The target is YoeB from Candidatus Daviesbacteria, a member of a family of bacterial RNA-cleaving toxins. Its site combines an N-terminal loop, a pair of strands with their connecting turn, and nearby helical residues. The binder is an antibody Fv.

Target sequence: MNLDPLRPKTVKYLQNHNLTTKFEKQVELLLRDFRHPGLHNELLEPKEFGVRSFRINRSYRALFIYDQDMDTIRIVKITKHYQ

Starting design: VH: QVQLQQSGPGLVKPSGTLSLTCAVSGASISSNHFWSWVRQSPGRGLEWIGGIRNTGSAKYSPSLKSRVTMSVDQPKNQFSLHLTSVTAADTAVYYCARLDYTDRYWGQGTLVTVSS VL: DIQLTQSPSSLSVSVGDRVTITCRASQAILEFLAWYQQKPGKAPKLLLYAADSLQSGVPSRFSGSGSGTDFTLTISSLQPEDFATYYCQHDFSPYFFGGGTKVEIK

Predicted complex (target, then binder):
Amino acid sequence: MNLDPLRPKTVKYLQNHNLTTKFEKQVELLLRDFRHPGLHNELLEPKEFGVRSFRINRSYRALFIYDQDMDTIRIVKITKHYQ
Amino acid sequence: QVQLQQSGPGLVKPSGTLSLTCAVSGASISSNHFWSWVRQSPGRGLEWIGGIRNTGSAKYSPSLKSRVTMSVDQPKNQFSLHLTSVTAADTAVYYCARLDYTDRYWGQGTLVTVSS
Amino acid sequence: DIQLTQSPSSLSVSVGDRVTITCRASQAILEFLAWYQQKPGKAPKLLLYAADSLQSGVPSRFSGSGSGTDFTLTISSLQPEDFATYYCQHDFSPYFFGGGTKVEIK
Repeated sequence: MNLDPLRPKTVKYLQNHNLTTKFEKQVELLLRDFRHPGLHNELLEPKEFGVRSFRINRSYRALFIYDQDMDTIRIVKITKHYQ
Repeated sequence: QVQLQQSGPGLVKPSGTLSLTCAVSGASISSNHFWSWVRQSPGRGLEWIGGIRNTGSAKYSPSLKSRVTMSVDQPKNQFSLHLTSVTAADTAVYYCARLDYTDRYWGQGTLVTVSS
Repeated sequence: DIQLTQSPSSLSVSVGDRVTITCRASQAILEFLAWYQQKPGKAPKLLLYAADSLQSGVPSRFSGSGSGTDFTLTISSLQPEDFATYYCQHDFSPYFFGGGTKVEIK
């Protein structure tokens, strides 16, 4: 499973919120075990777009899509998760 | 800087095989990128042919899938296109490219003419 | 499969004009749309990606908008170097280009 390069603004967002290390750990987990419980991997509405999220920490999630044909993850954006 | 240099014959006989190679400099082909071929017919727009990752994992355009293969030569830092059973409809300028989400790098283009 | 329809196919315009080019996807493609400029004998040059993200080194007179199915490239004040052909591209699987829009001098 492969990860597309992040956009510069996504990299900057992770850095500005001190998320880079935790994001990298969670992505490594996603690439190794897509359904790992610690990811809280969710398919988002509307489901036909195939957008999923995984947990970075208590406050932040990453939105992504998965291309089964190329076995590739693309990060769409980082978002704050309200509890 | 990343540069893509194309090589291969510009003339191919009908029913033959079109073969092109793209040499990469300024980056390693072993990097996790999508190494692509795109063609442009005279007077027409651009057509994505396919792409390959350094692992050999490839995806091809549905319309060309039965006739196309791609390969990676990591020691030579190169990737290649093979298109079989060519006809005059395959006459085009062929580009190699690294088509990342955020950055795009293109070869110089090679006009390939399919003619008897 | 996804098809990208660009309109218009060509424009006759003058330096200083505002130029608007549209790209319509046959299915929703989120924001995964790129815009290229191509001059004769040259490879395409990336202008924008992710619908509205300006590539480094591209003049600010270029802008993009849209999501889902309807996308627009705008040149706010056309310069002499902007006469070219412009292509949209869906840059996630499945990969497709639009048919192009030729921007010509009036």

Numbering is sequential along each chain. Antibody residues carry a VH or VL label, and unlabeled residues belong to the target. All structures and binding effects are computed estimates, untested by experiment. The starting design is the first lead, and each mutant is built on the current lead.

## Mutant 1: CDR-H3 and CDR-L1

VH Y101I with VL L30I leaves the predicted advantage with the current lead. VH Tyr101 lies against Arg7 and Arg74, whereas isoleucine retains only Arg7. VL Ile30 keeps Phe49 but exchanges Val51 for Ile65. Losing a broad ring between the arginines may be the cost, although neither replacement is tested alone.

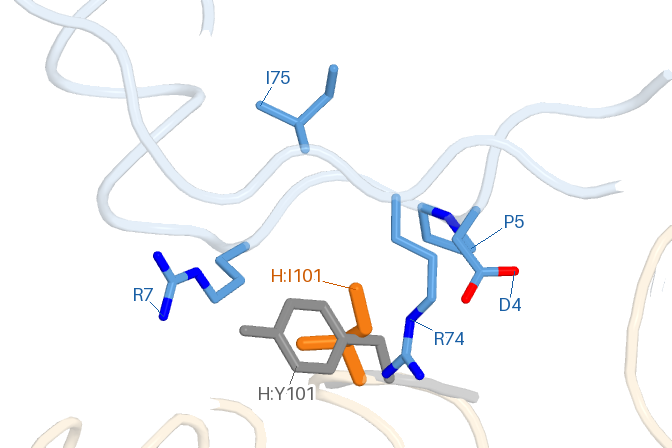
VH Y101I beside Arg7 and Arg74, with the old side chain gray, the new one orange and target residues blue. Each close-up shows one of several predicted models, with close polar atoms joined by dashes; the text counts only contacts that most of the models share.

## Mutant 2: CDR-L1 and CDR-L3

With VL F32Q/S93G, predicted affinity goes up. VL Phe32 rests on Ile65 and Arg74; glutamine preserves the Ile65 contact and hydrogen-bonds to Arg74, plausibly suiting this boundary between nonpolar and charged surface. VL position 93 remains marginal, while VH Lys59 gains a salt bridge to Asp67. Both replacements are carried forward.

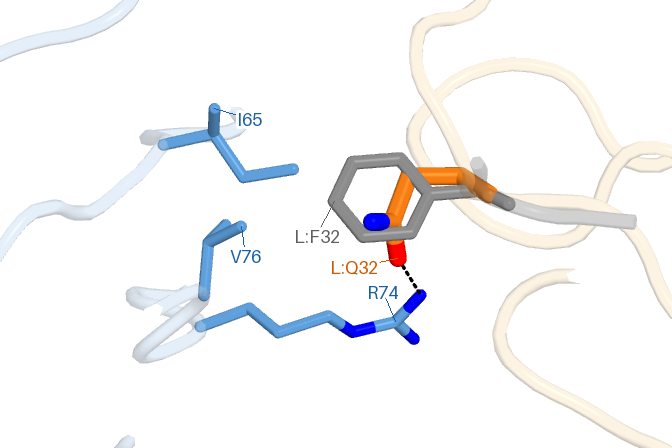
VL F32Q near Ile65, Arg74 and Val76.

## Mutant 3: CDR-H1, CDR-H2 and CDR-L3

For VH N32F/R53V with VL F92M, modeled binding moves downward. VH Phe32 still touches Asn2 but cannot keep asparagine's hydrogen bond. VH Val53 retains Met70 while losing arginine's bonds to Asp4 and Thr72, and VL Met92 gives up the ring's contacts with Tyr66 and Thr72. Any of these losses could contribute.

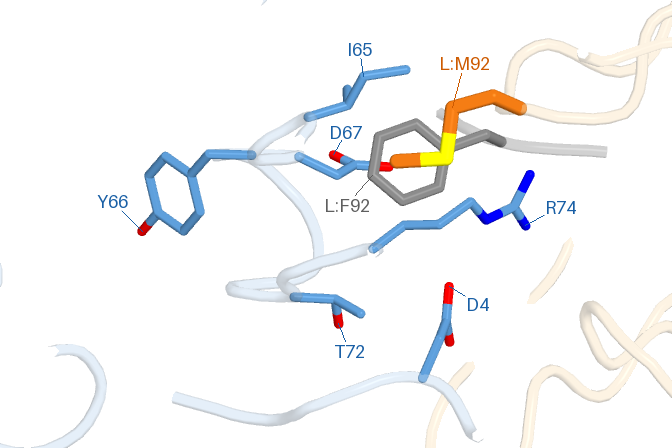
VL F92M among Ile65, Tyr66, Asp67, Thr72 and Arg74.

## Mutant 4: CDR-H2

VH G51W/R53D is predicted to hurt binding severely. The mutant cannot be placed reliably on the target, so its contacts are unknown. Tryptophan may crowd a position where glycine only grazes Met70, and aspartate puts a negative charge where arginine pairs with Asp4.

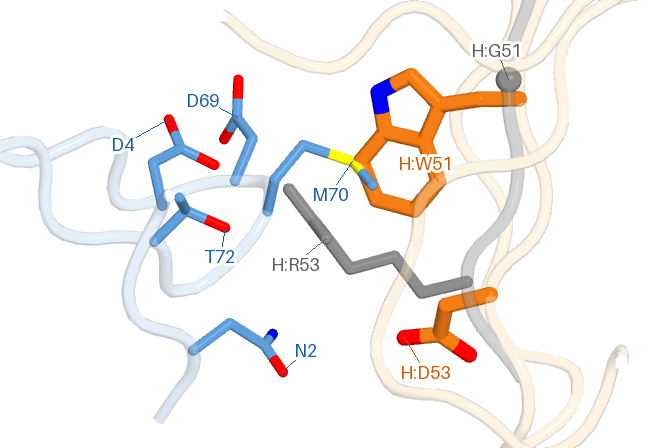
VH G51W/R53D laid onto the earlier design's pose, near Asp4, Met70 and Thr72.

## Mutant 5: CDR-H1, VL framework and CDR-L3

The prediction for VH F34Y with VL Y49F/F92L is weakened binding. VH Tyr34 preserves the Met70 contact, and VL Phe49 lies closer against Arg7 than tyrosine does. VL Leu92, however, keeps only Ile65 and Arg74 from the ring's broad footprint, and the VH Lys59 bridge to Asp67 disappears. Reduced strand coverage is a plausible cause.

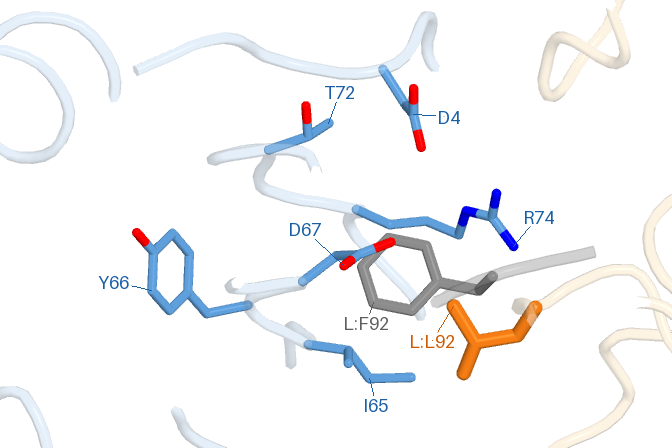
VL F92L near Ile65, Tyr66, Asp67 and Arg74.

## Mutant 6: CDR-H1 and CDR-H3

Against the current lead, VH N32T/T102E ranks far lower in predicted binding. In the lead, VH Asn32 hydrogen-bonds to Asn2 and VH Thr102 rests on Arg7. Glutamate might seem a natural partner for that arginine, but no dependable complex emerges, and contacts cannot explain the result.

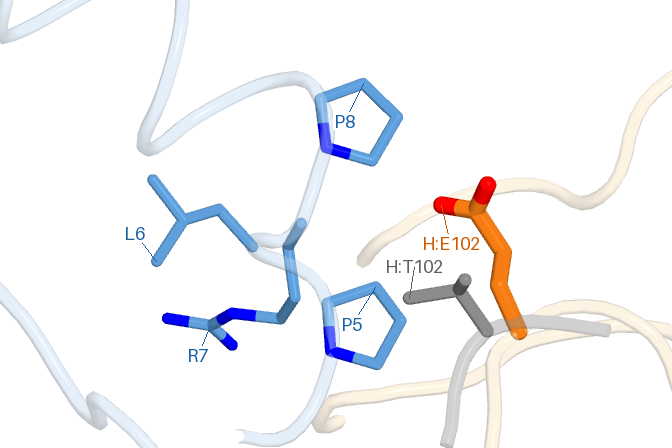
VH T102E near Pro5, Leu6, Arg7 and Pro8.

## Mutant 7: CDR-H1, CDR-H2 and CDR-L1

Comparing VH N32G/A58T plus VL Q32F with the current lead, the model favors the lead. VH Gly32 loses the Asn2 hydrogen bond, and VH position 58 stays peripheral. The restored VL Phe32 touches Ile65, Arg74 and Val76 but forfeits the hydrogen bond to Arg74. The added packing apparently does not repay the lost polar contacts.

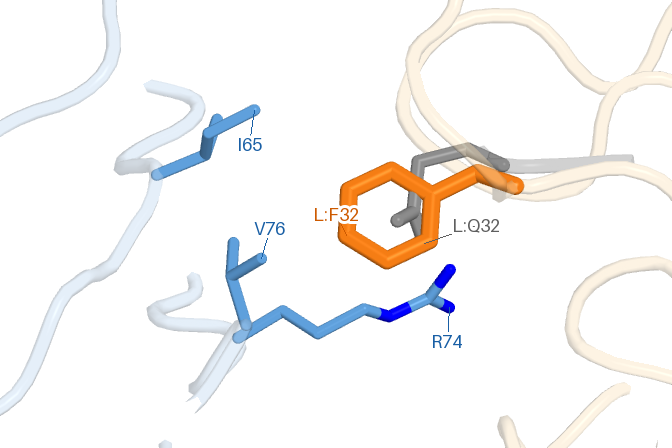
VL Q32F beside Ile65, Arg74 and Val76.

## Mutant 8: CDR-H3 and CDR-L3

With VH T102D and VL P94T, expected affinity falls sharply, and the binding geometry is again unresolved. VL Pro94 has no persistent target contact but may shape its loop. Both acids tried in place of VH Thr102 accompany this outcome, suggesting that they fit poorly despite nearby Arg7, though each comes with another replacement.

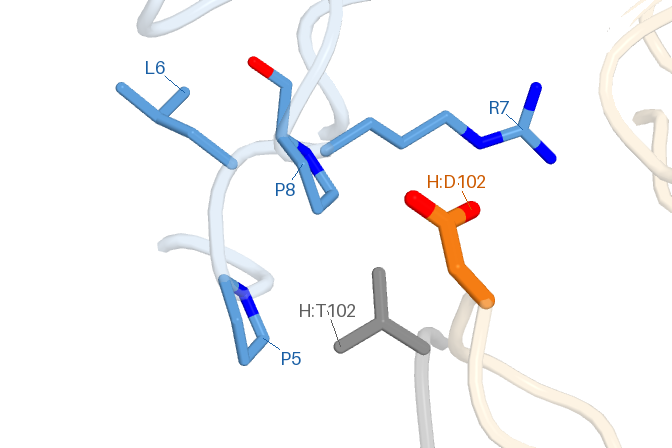
VH T102D near Pro5, Arg7 and Pro8.

## Mutant 9: CDR-H2

For VH R53N/S57R/A58T, the predicted direction of binding is upward. VH Asn53 surrenders arginine's bonds to Asp4 and Thr72 but hydrogen-bonds to the Met70 backbone. Where serine only brushes Met70, VH Arg57 extends along Asp69, Met70 and Asp71 and bonds to the Gln68 backbone. VH Thr58 makes little contact.

A long cationic side chain plausibly suits this acidic turn, and the gains appear to outweigh losses that include the VH Lys59 bridge to Asp69. All three replacements enter the lead.

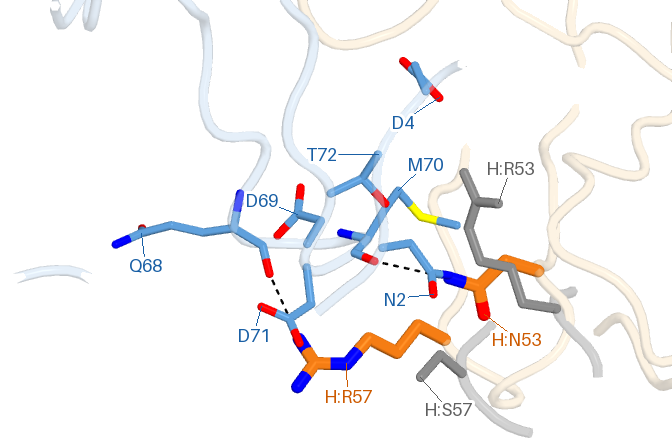
VH R53N/S57R along Gln68, Asp69, Met70 and Asp71.

## Mutant 10: CDR-H3 and VL framework

VH Y101F with VL Y49R is expected to impair binding greatly. Lacking the hydroxyl, VH Phe101 keeps Asp4 but leaves Arg7 and Arg74 for Pro5. VL Arg49 loses tyrosine's packing on Arg7, and VH Arg104 comes close to Arg74. Lost packing and repulsion between positive charges may both matter.

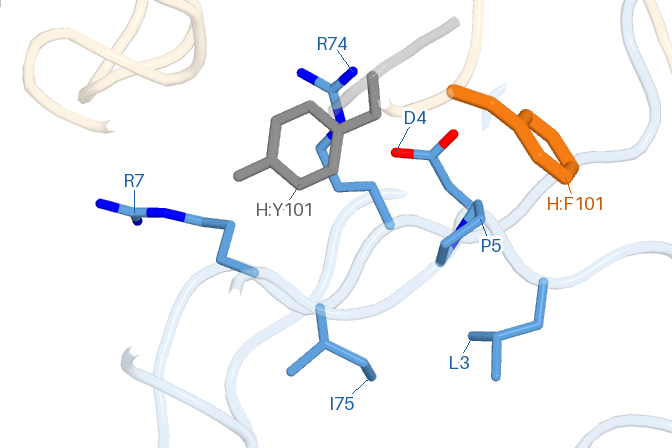
VH Y101F near Asp4, Pro5, Arg7 and Arg74.

## Mutant 11: CDR-L1 and CDR-L2

VL Q32S/D52A is judged much weaker in modeled binding. VL Ser32 seems too short to keep glutamine's contacts with Ile65 and Arg74, and VL Ala52 removes aspartate's salt bridges to Arg7 and Lys9. The VL Asp91 bridge to Arg74 also goes, leaving the target's basic patch with fewer partners.

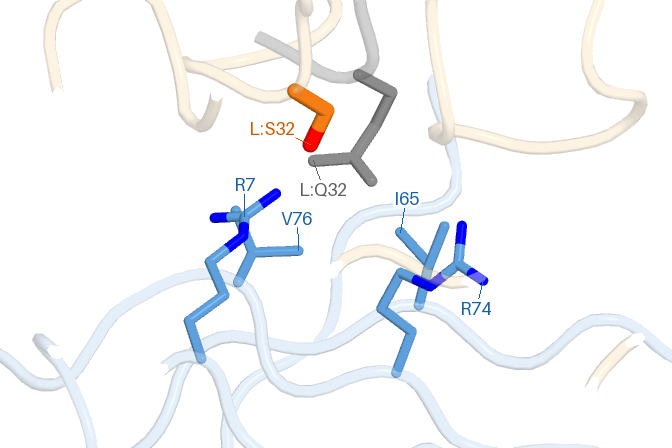
VL Q32S near Arg7, Ile65, Arg74 and Val76.

## Mutant 12: CDR-H2 and CDR-L1

VH I52R/K59I with VL Q32L ranks far below the current lead in predicted binding. VH position 52 goes from slight contact to nothing steady. VH Ile59 loses lysine's bridge to Asp67, and VL Leu32 touches Arg74 without hydrogen-bonding to it. The antibody also shifts, losing backbone bonds to Leu3, Gln68 and Met70, so the cause may be widely distributed.

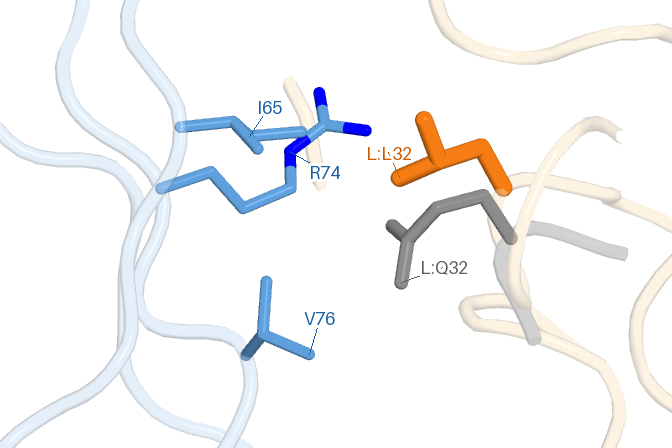
VL Q32L beside Ile65, Arg74 and Val76.

## Mutant 13: CDR-L3

Against VL D91N/F92L, the current lead holds a large predicted advantage. Neutral VL Asn91 forms a backbone hydrogen bond with Arg74 but cannot replace aspartate's salt bridge. VL Leu92 keeps Ile65 and trades the target's Phe49 for Asp67, while VH Asn32 loses its bonds to Asn2 and Leu3. The missing charge probably contributes.

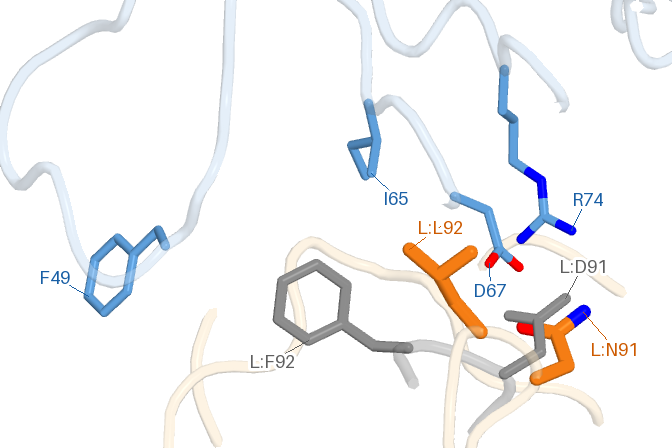
VL D91N/F92L near Phe49, Ile65, Asp67 and Arg74.

## Mutant 14: CDR-H2 and CDR-H3

With VH N53L/Y101E, computed affinity goes down. VH Glu101 forms salt bridges to both Arg7 and Arg74, although it loses tyrosine's Asp4 contact. VH Leu53 still touches Met70 but no longer bonds to its backbone, and VL Asp52 loses Lys9. The new ion pairs, whose charges must shed water, apparently fail to compensate.

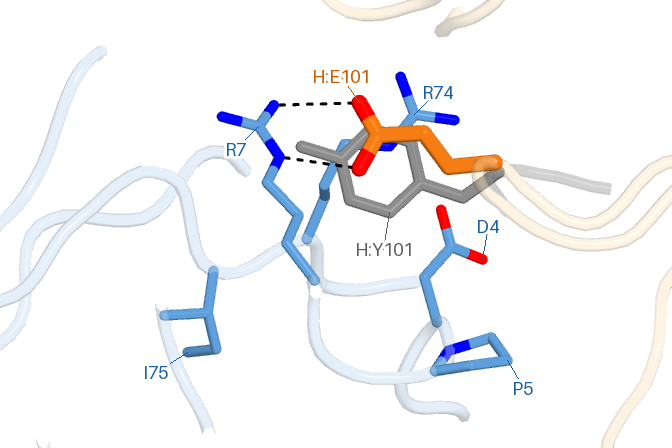
VH Y101E near Asp4, Arg7 and Arg74.

## Mutant 15: CDR-L1 and CDR-L2

For VL L30I/S53D, predicted binding moves upward. VL Ile30 adds the target's Phe49 to leucine's contacts with Val51 and Ile65. Where serine only skirts Arg7 and Lys9, VL Asp53 forms salt bridges to both, joining VL Asp52. Since VL L30I also appears in the less favorable first mutant, its effect is either modest or dependent on context. Both replacements are retained.

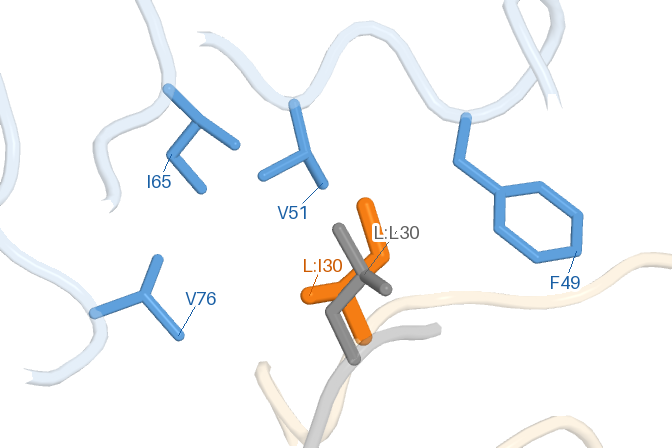
VL L30I beside Phe49, Val51 and Ile65.

## Mutant 16: CDR-L3

VL D91T/F92Y is predicted to hurt binding. VL Thr91 keeps the backbone hydrogen bond to Arg74 but loses the salt bridge. VL Tyr92 touches only Ile65, whereas phenylalanine also covers Tyr66, Asp67 and Arg74. Either the lost charge or a poorly accommodated hydroxyl could account for the decline.

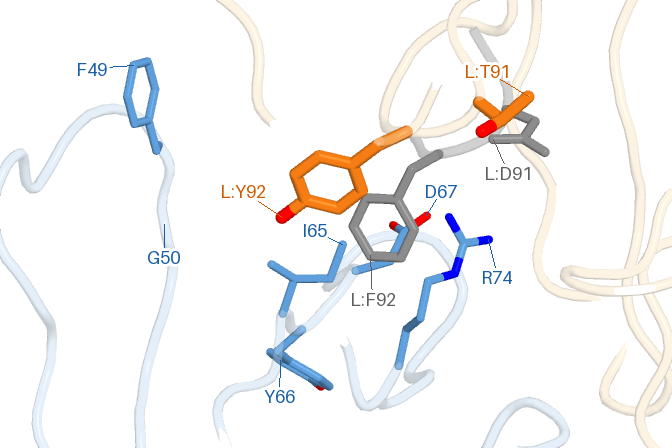
VL D91T/F92Y near Ile65, Tyr66, Asp67 and Arg74.

## Mutant 17: CDR-H1, CDR-L1 and CDR-L3

The prediction for VH F34V with VL Q32H/G93N is greatly weakened binding. VH Val34 still touches Met70, VL His32 reproduces glutamine's contacts, and VL Asn93 adds hydrogen bonds to Asp67 and Asp69 that glycine lacks. VH Lys59 switches from Asp67 to Asp69, and VH Arg57 leaves Met70. Thinner coverage of Met70 may matter, but the contacts do not explain so large a drop.

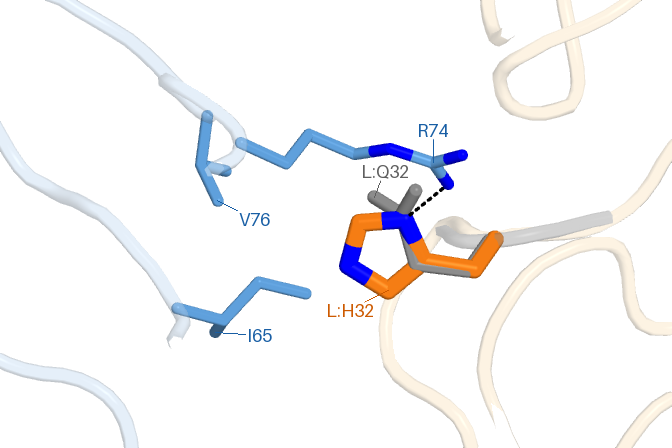
VL Q32H beside Ile65, Arg74 and Val76.

## What the target favors

The best design is mutant 15, carrying VH R53N/S57R/A58T and VL L30I/F32Q/S53D/S93G. Its interface is modeled with confidence, and its predicted binding is far better than that of the starting design.

Final design: VH: QVQLQQSGPGLVKPSGTLSLTCAVSGASISSNHFWSWVRQSPGRGLEWIGGINNTGRTKYSPSLKSRVTMSVDQPKNQFSLHLTSVTAADTAVYYCARLDYTDRYWGQGTLVTVSS VL: DIQLTQSPSSLSVSVGDRVTITCRASQAIIEQLAWYQQKPGKAPKLLLYAADDLQSGVPSRFSGSGSGTDFTLTISSLQPEDFATYYCQHDFGPYFFGGGTKVEIK

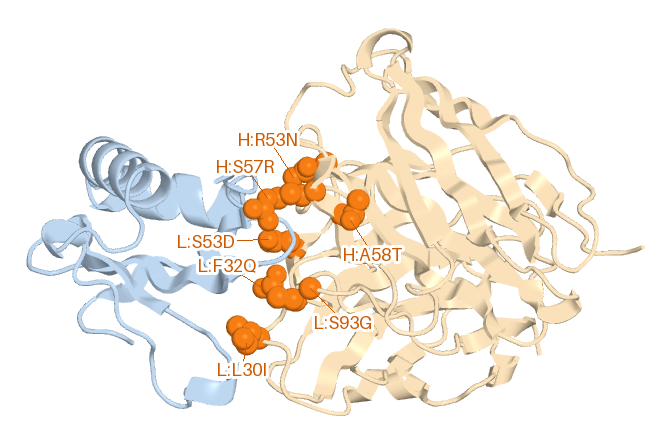
The final complex, with the target pale blue, the binder pale orange and side chains that differ from the start as orange spheres.

Because the replacements come in groups, preferences at single positions are inferences. At the basic patch, the predictions favor aspartates at VL 52 and 53 for Arg7 and Lys9, aspartate at VL 91 and glutamine at VL 32 for Arg74, and tyrosine at VH 101 across both arginines.

At the acidic turn, they favor long cationic side chains, with VH Arg57 along the backbone and VH Lys59 facing Asp67. VH Phe34 and the compact VH Asn53 cover Met70, while VH Asn32 hydrogen-bonds to Asn2 and the Leu3 backbone. The nonpolar surface around Ile65 suits a branched aliphatic residue at VL 30 and phenylalanine at VL 92.

The predictions argue against neutralizing VL Asp52 or VL Asp91, replacing the rings at VH 101 or VL 92, putting arginine at VL 49, and combining bulk at VH 51 with an acid at VH 53. Mutants with acids at VH 101 or 102 also fare worse, so a nearby target arginine is not reason enough to add negative charge. The favored binder matches the target's charges while preserving its packing and hydrogen bonds.